Client: How does an antibody grip a helical surface where greasy side chains lie among charged ones, most of them acidic? That is the problem at this site on a tetratricopeptide repeat protein from Erysipelotrichaceae.

The target sequence is: MNFDQQIYKAMILMDKGRENDAITCLKNCIEQAGENMLACARAHGILGEVYCELEDYASAKEHFEYLVEHQNTLETLYDDALSEEIENAKKNLQNMNS

The starting antibody Fv is: VH: QVQLVQSGAEVKKPGSSVKVSCKASGGSFSNRAISWVRQAPGQGLEWMGGIFPLYDVINYAQKFQGRVTITADESTSTAYMELSSLRSEDTAVYYCARVLGRTIFSSLLYWGRGTLVTVSS VL: DIQMTQSPSTLSASVGDRVTITCRASEGNIYSFAWYQQKPGKAPKLLIYKGTTLQSGVPSRFSGSRSGTEFTLTISSLQPDDFATYYCQQHSDTSSTFGGGTKVEIK

Predicted structure:
Amino acid sequence: MNFDQQIYKAMILMDKGRENDAITCLKNCIEQAGENMLACARAHGILGEVYCELEDYASAKEHFEYLVEHQNTLETLYDDALSEEIENAKKNLQNMNS
Amino acid sequence: QVQLVQSGAEVKKPGSSVKVSCKASGGSFSNRAISWVRQAPGQGLEWMGGIFPLYDVINYAQKFQGRVTITADESTSTAYMELSSLRSEDTAVYYCARVLGRTIFSSLLYWGRGTLVTVSS
Amino acid sequence: DIQMTQSPSTLSASVGDRVTITCRASEGNIYSFAWYQQKPGKAPKLLIYKGTTLQSGVPSRFSGSRSGTEFTLTISSLQPDDFATYYCQQHSDTSSTFGGGTKVEIK
């Protein structure tokens, strides 16, 4: 399974304004990722952004929290690969709380 | 902080090629697209193409198809644009720019300072 | 490639004026749209992305709108820092296109 290509397809769908299709694609990616936490974290980060665009901040918060709650594990497994994603998740969560 | 450092100005003869480099720092290189935009003196902006290294996606503007080659070296976090068969109308400032979002079609947030390429006999 | 017709090419205005710049796309199949400001000798600066979203640090006097294939940048009350050249940009499936630019000059 090429998760990077699935995630890129979802990002194109977002840019085309097809947010619901992007959500379906990303949720399928998470279901298929299994123990691939890198793919899961990337998909969750983008889902957070999609739900923000839909003004569904409760759903957005859930997805950004995945990245923050798993930060130590993700950094242990993948070093700096998700540093921008984790930082973006923290910024969005902070903005939602203020 | 994302920074894009471009190679220095070049003077080229018609018919030759130029390869401009763009070294990225301060962020993920492979997981963001880099685009190339040129601007002739006193003229507007012209999109040439872009590359998204992580997804192995490359796109060129139709005007430059066949003359432009865009590549990336992930080990040095450096993107390259090579333009062949140079003519005087290719005299321009060549910018690299990094996208705001996560697709090659995202808006261009971080810009290099530009590389002047002068094509003259 | 989609053509972007930007108008006017040059605009003379005074501080405090409301300024409107328009880009028209030759086709409607556009899914990313932006506005940039450029001052002489400098790289362009992103002002608005996704048609209407203000980039961080851009003053609220800048706004963007879309009606069909027509995209508009508005500066509600022109300030001295706003005398510059402005460009629209679109992305489609195969390419991106900038408008021809609008130079905003002091009257």

Consultant: It has to cover the greasy patch while accommodating the charges. All structures and binding changes here are predicted, not measured. Antibody residues are marked heavy or light and numbered sequentially along each chain. Each variant is compared with the parent, the best design so far.

Client: Claim: heavy Ser28 to Thr with heavy Leu54 to Tyr makes a better binder. Agree or disagree?

Consultant: Disagree; it is predicted to bind worse. Heavy Ser28 in CDR-H1 makes a backbone hydrogen bond to target Glu84, and heavy Leu54 in CDR-H2 grazes target Asp4 and Arg42. The variant has no reliable pose, and neither swap can be blamed alone.

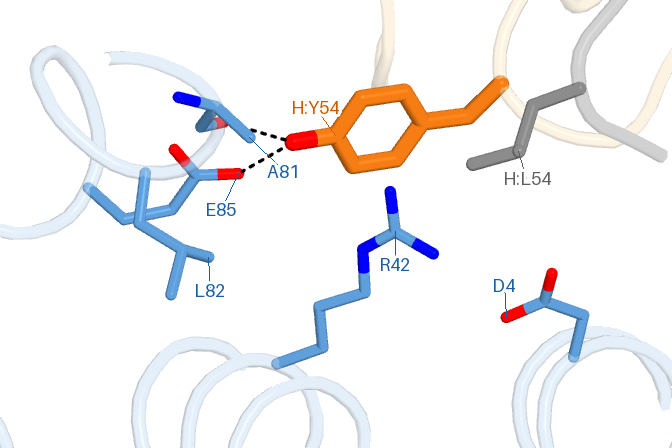
Heavy Leu54 to Tyr near target Asp4, Arg42 and Glu85, with the old side chain gray, the new orange and target residues blue. These views use one predicted model apiece and draw its polar contacts as dashes; the text goes by what most predictions agree on, which may be fewer bonds.

Client: Is heavy Gly26 to Ser expected to keep, gain or lose binding?

Consultant: It is expected to keep it. This CDR-H1 glycine only brushes target Glu84, and serine makes no lasting contact, so little seems at stake. The parent stays.

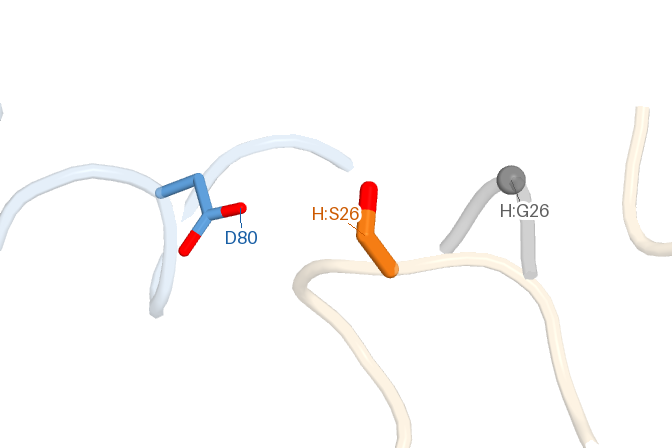
Heavy Gly26 to Ser near target Asp80, with the parent overlaid on the new pose.

Client: Is light Asp93 to Trp an improvement?

Consultant: No, a predicted step backward. The CDR-L3 aspartate forms a salt bridge with target Lys16, while the variant cannot be placed confidently. The bulky indole may be hard to accommodate.

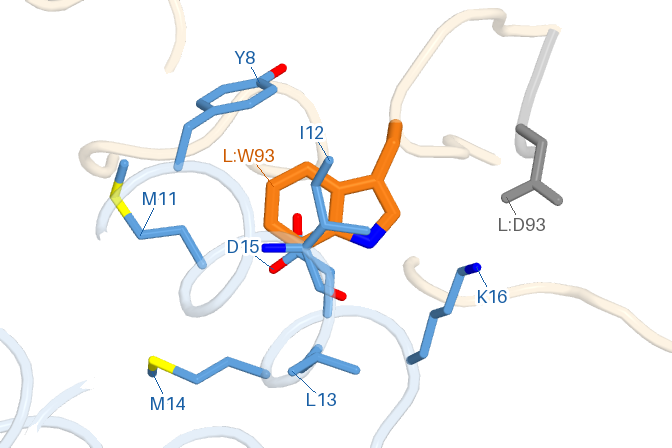
Light Asp93 to Trp, overlaid on the parent's pose, near target Ile12, Asp15 and Lys16.

Client: Is light Tyr31 to Lys an upgrade or a downgrade?

Consultant: A predicted downgrade. The CDR-L1 tyrosine rests against target Lys16, and no dependable pose emerges with lysine. Trading a ring for a positive charge beside another plausibly hurts.

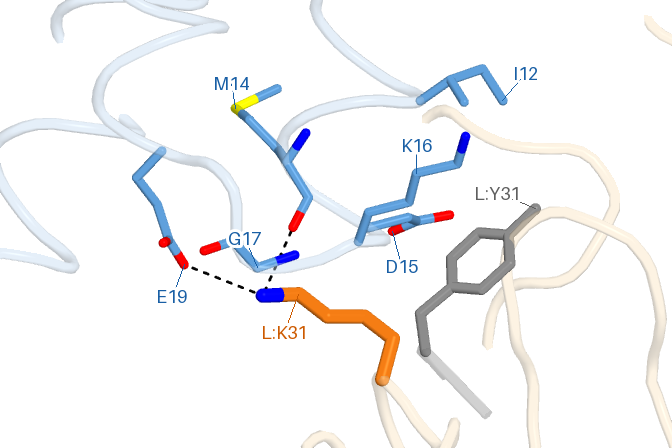
Light Tyr31 to Lys near target Asp15 and Lys16.

Client: Claim: heavy Val99 to Gly beats the parent. Agree or disagree?

Consultant: Agree, it is predicted to bind better and becomes the parent. Neither residue at this CDR-H3 position steadily touches the target. Elsewhere, heavy Ser28 gains a hydrogen bond to target Glu84 and heavy Tyr55 reaches target Ile7, while heavy Asn31 loses its hydrogen bond to target Glu85 and heavy Arg98 its salt bridge to target Glu84. Glycine may let the loop settle differently.

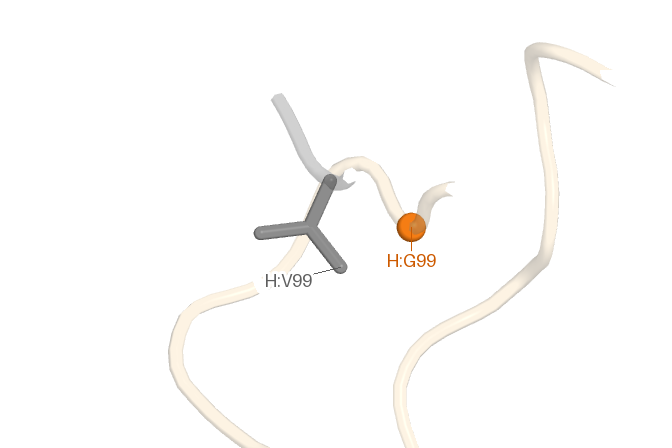
Heavy Val99 to Gly, with no target residue close enough to draw.

Client: Should heavy Tyr55 to Lys with light Tyr31 to Phe keep, gain or lose binding?

Consultant: It is expected to lose a great deal. Heavy Tyr55 in CDR-H2 lies against target Asp4, Ile7, Tyr8 and Met11, and light Tyr31 against target Asp15 and Lys16. The variant finds no convincing pose. I suspect the charge on that largely greasy patch, but the swaps are not separated.

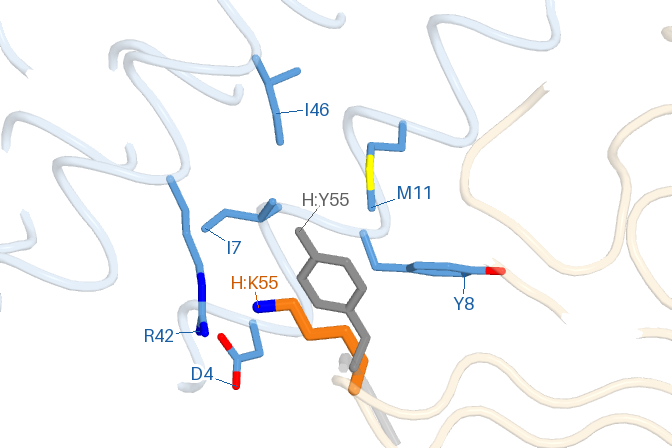
Heavy Tyr55 to Lys, overlaid on the parent's pose, near target Ile7, Tyr8 and Met11.

Client: Does heavy Ser28 to Ala improve on the parent?

Consultant: No, it is predicted to be on par. Alanine still touches target Glu84 but gives up the hydrogen bond, suggesting the hydroxyl is dispensable.

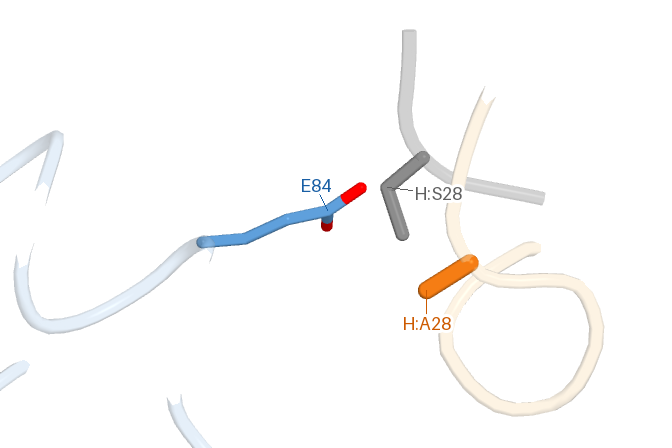
Heavy Ser28 to Ala beside target Glu84.

Client: And heavy Ser28 to Asp, upgrade or downgrade?

Consultant: Neither; a predicted sideways move, so serine stays. Aspartate puts a like charge near target Glu84 in place of the hydrogen bond. CDR-H3 gains backbone bonds to target Asp15 and packing against target Ile12, perhaps compensating, although contacts with target Tyr8 and Met11 are lost.

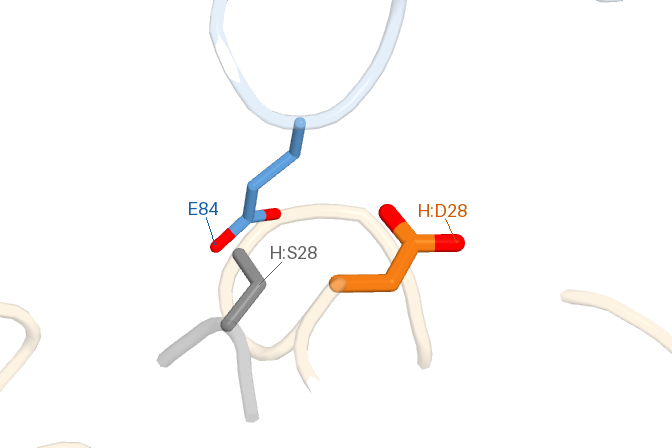
Heavy Ser28 to Asp beside target Glu84.

Client: Claim: heavy Tyr55 to Phe is a better binder. Agree or disagree?

Consultant: Agree, it is predicted to bind far better, and it is the new parent. The ring keeps target Asp4, Ile7 and Tyr8 and exchanges target Met11 for Arg42. Heavy Arg32 gains a salt bridge to target Glu49, and backbone hydrogen bonds join heavy Ser30 to target Glu84 and heavy Arg102 to target Asp15. Shedding the hydroxyl may spare the cost of burying a polar group.

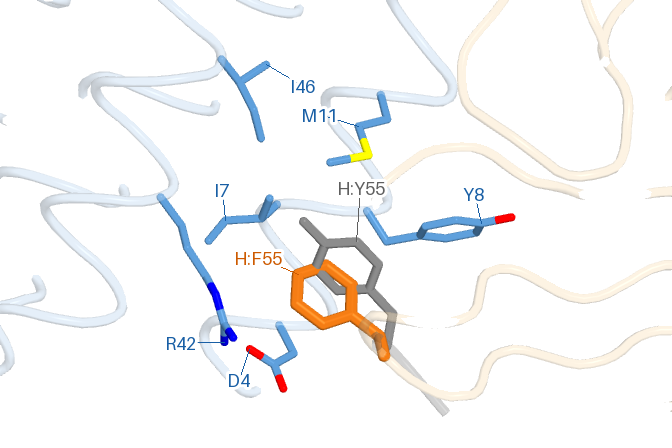
Heavy Tyr55 to Phe among target Asp4, Ile7, Tyr8 and Arg42.

Client: Would heavy Ile104 to Glu with light Tyr31 to Arg keep, gain or lose binding?

Consultant: A large loss is expected. Heavy Ile104 in CDR-H3 has a backbone hydrogen bond to target Tyr8, whereas glutamate holds no stable contact. Light Arg31 keeps target Lys16 and adds Ile12, but heavy Arg32 loses target Glu49 and heavy Phe55 loses target Arg42. Either new charge could be responsible.

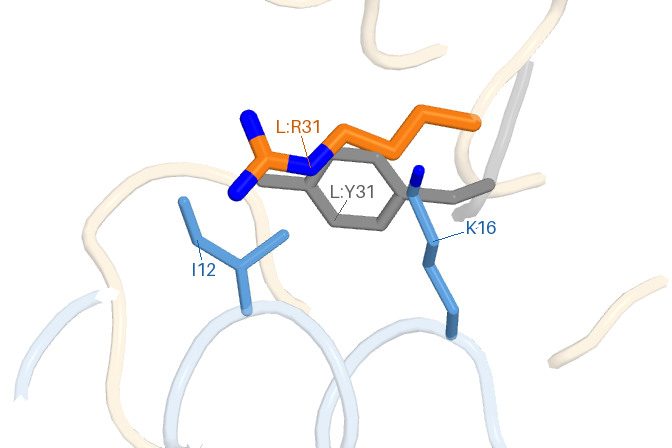
Light Tyr31 to Arg near target Ile12 and Lys16.

Client: Is heavy Arg102 to Tyr with light Asp93 to Thr an improvement?

Consultant: Yes, a predicted improvement, and both swaps carry forward. In CDR-H3, heavy Tyr102 gives up arginine's salt bridges to target Glu49 and Glu53 but keeps the contact with target Met11 and the backbone bond to target Asp15. It also covers target Met14 and Glu49, hydrogen bonding to the latter. Light Thr93 lets go of target Lys16. Heavy Phe29 and Ser30 gain hydrogen bonds to target Glu84, and heavy Ser106 meets target Asp15. Tyrosine seems suited to this half greasy, half acidic spot, though neither swap earns sole credit.

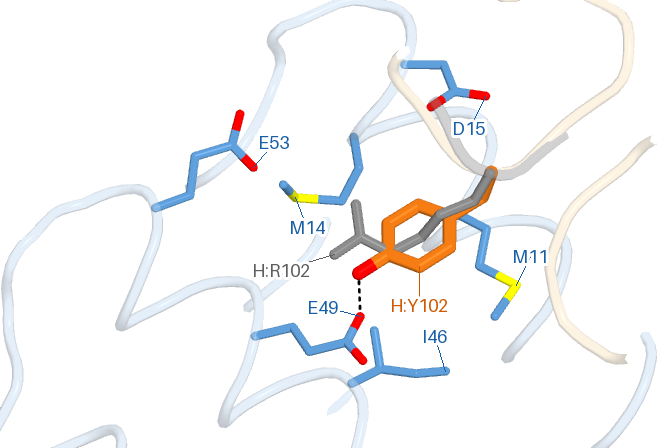
Heavy Arg102 to Tyr near target Met11, Met14, Glu49 and Glu53.

Client: Is heavy Tyr102 to Leu an upgrade or a downgrade?

Consultant: A steep predicted downgrade, with no trustworthy pose. Leucine is greasy, but it probably cannot replace the ring's reach across target Met11 and Met14, and it has no hydroxyl for target Glu49.

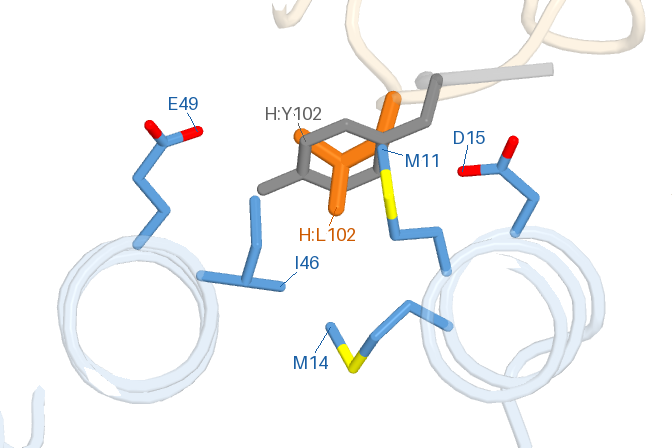
Heavy Tyr102 to Leu near target Met11, Met14 and Glu49.

Client: Claim: heavy Gly101 to Ser with heavy Ile104 to Leu binds better. Agree or disagree?

Consultant: Disagree; it is predicted to bind far worse. In CDR-H3, heavy Gly101 skims target Asp15 and heavy Ile104 now has no regular partner. Serine hydrogen bonds to target Glu49, and leucine meets target Tyr8 and Met11. But the pose shifts, and heavy Phe29 and Ser30 lose their bonds to target Glu84, which pairs with heavy Arg32 and Arg98 instead.

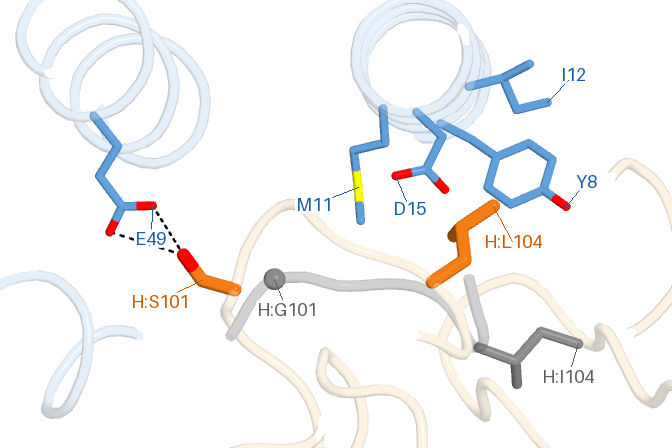
Heavy Gly101 to Ser and Ile104 to Leu near target Tyr8, Met11 and Glu49, with the parent overlaid on the new pose.

Client: Does heavy Phe29 to Leu keep, gain or lose binding?

Consultant: It is expected to lose heavily. Heavy Phe29 makes a backbone hydrogen bond to target Glu84, and the variant's placement is uncertain. Leucine has the same backbone, so I infer that the ring supports the shape of CDR-H1.

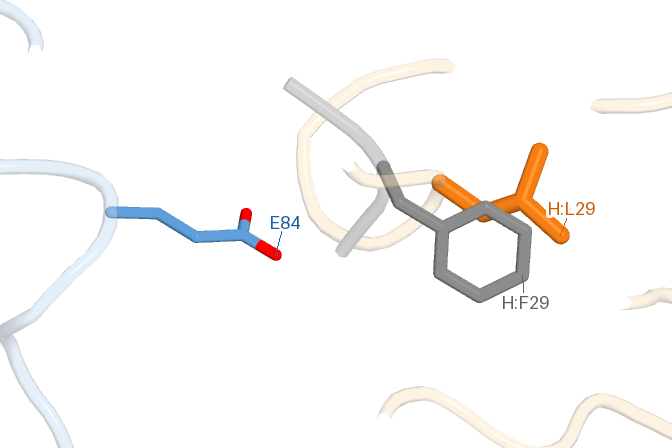
Heavy Phe29 to Leu, overlaid on the parent's pose, near target Glu84.

Client: Is heavy Ile104 to Leu alone an improvement?

Consultant: No, a long step backward in predicted binding. Neither residue holds the target steadily, and heavy Ser106 slipping off target Asp15 hardly explains so large a drop.

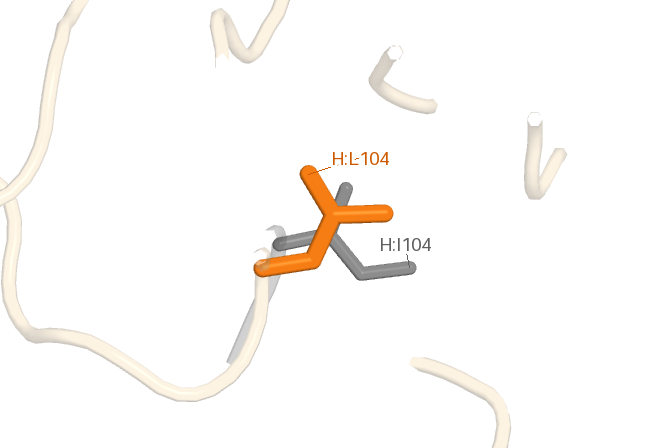
Heavy Ile104 to Leu, with no target residue close enough to draw.

Client: And heavy Gly101 to Ser alone, upgrade or downgrade?

Consultant: A large predicted downgrade. Glycine's faint touch on target Asp15 again gives way to a hydrogen bond with target Glu49, and the pose moves. Target Glu84 again trades heavy Phe29 and Ser30 for salt bridges with heavy Arg32 and Arg98. Even a small side chain here apparently unsettles the fit.

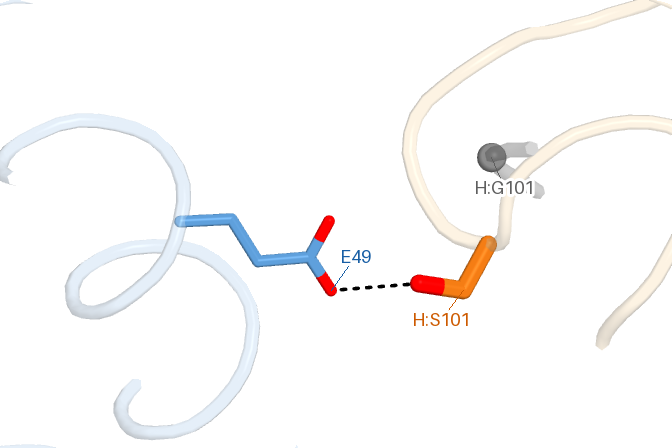
Heavy Gly101 to Ser near target Glu49, with the parent overlaid on the new pose.

Client: Claim: heavy Ile104 to Val beats the parent. Agree or disagree?

Consultant: Disagree; predicted binding is about equal, and isoleucine stays. Neither makes a persistent target contact. Both branch at the beta carbon, unlike leucine or glutamate, which may help hold the loop's shape.

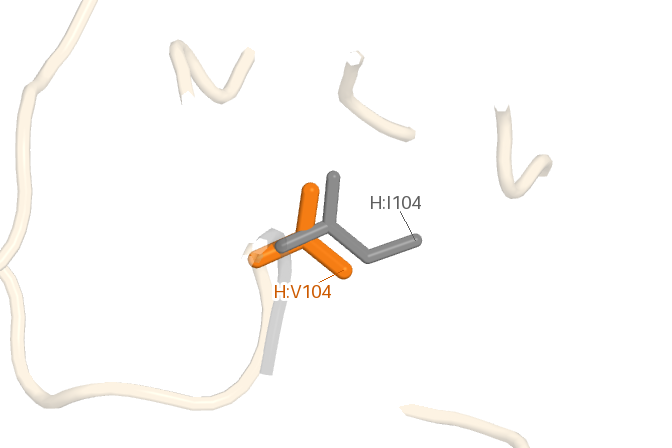
Heavy Ile104 to Val, with no target residue close enough to draw.

Client: Which design comes out best overall?

Consultant: The one carrying heavy Tyr55 to Phe, Val99 to Gly and Arg102 to Tyr, plus light Asp93 to Thr. It is predicted to bind far better than the start, with a confidently modelled interface.

Its sequence is: VH: QVQLVQSGAEVKKPGSSVKVSCKASGGSFSNRAISWVRQAPGQGLEWMGGIFPLFDVINYAQKFQGRVTITADESTSTAYMELSSLRSEDTAVYYCARGLGYTIFSSLLYWGRGTLVTVSS VL: DIQMTQSPSTLSASVGDRVTITCRASEGNIYSFAWYQQKPGKAPKLLIYKGTTLQSGVPSRFSGSRSGTEFTLTISSLQPDDFATYYCQQHSTTSSTFGGGTKVEIK

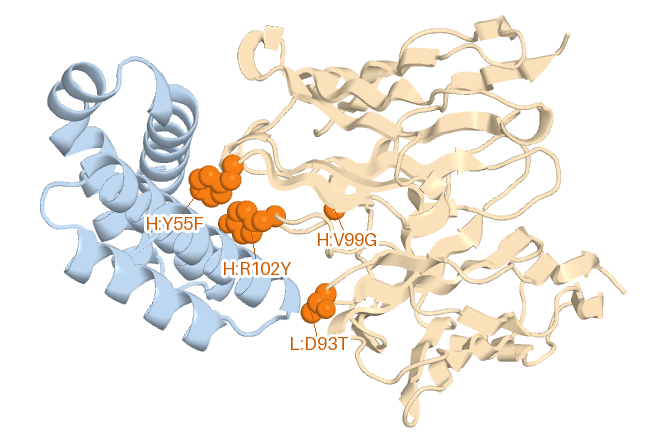
The final complex, with the target pale blue, the antibody pale orange and the changed side chains as orange spheres.

Client: So what does this target want from a binder?

Consultant: The predictions favor aromatic cover for its greasy patch: heavy Phe55 against target Ile7 and Tyr8, heavy Phe52 against target Tyr8 and Met11, and heavy Tyr102 spanning target Met11, Met14 and Glu49. Around these, heavy Thr103 hydrogen bonds to target Asp15, heavy Arg32 pairs with target Glu49, heavy Phe29 and Ser30 hold target Glu84, and light Tyr31 rests on target Lys16.

They also favor glycine at heavy 99 and 101 and a beta-branched residue at heavy 104, probably for loop shape, while heavy 26 and 28 tolerate some small substitutions. They disfavor leucine at heavy 29, 102 or 104, tryptophan at light 93, and positive charge at light 31 or, less certainly, heavy 55. Extra salt bridges are no guarantee of better predicted binding.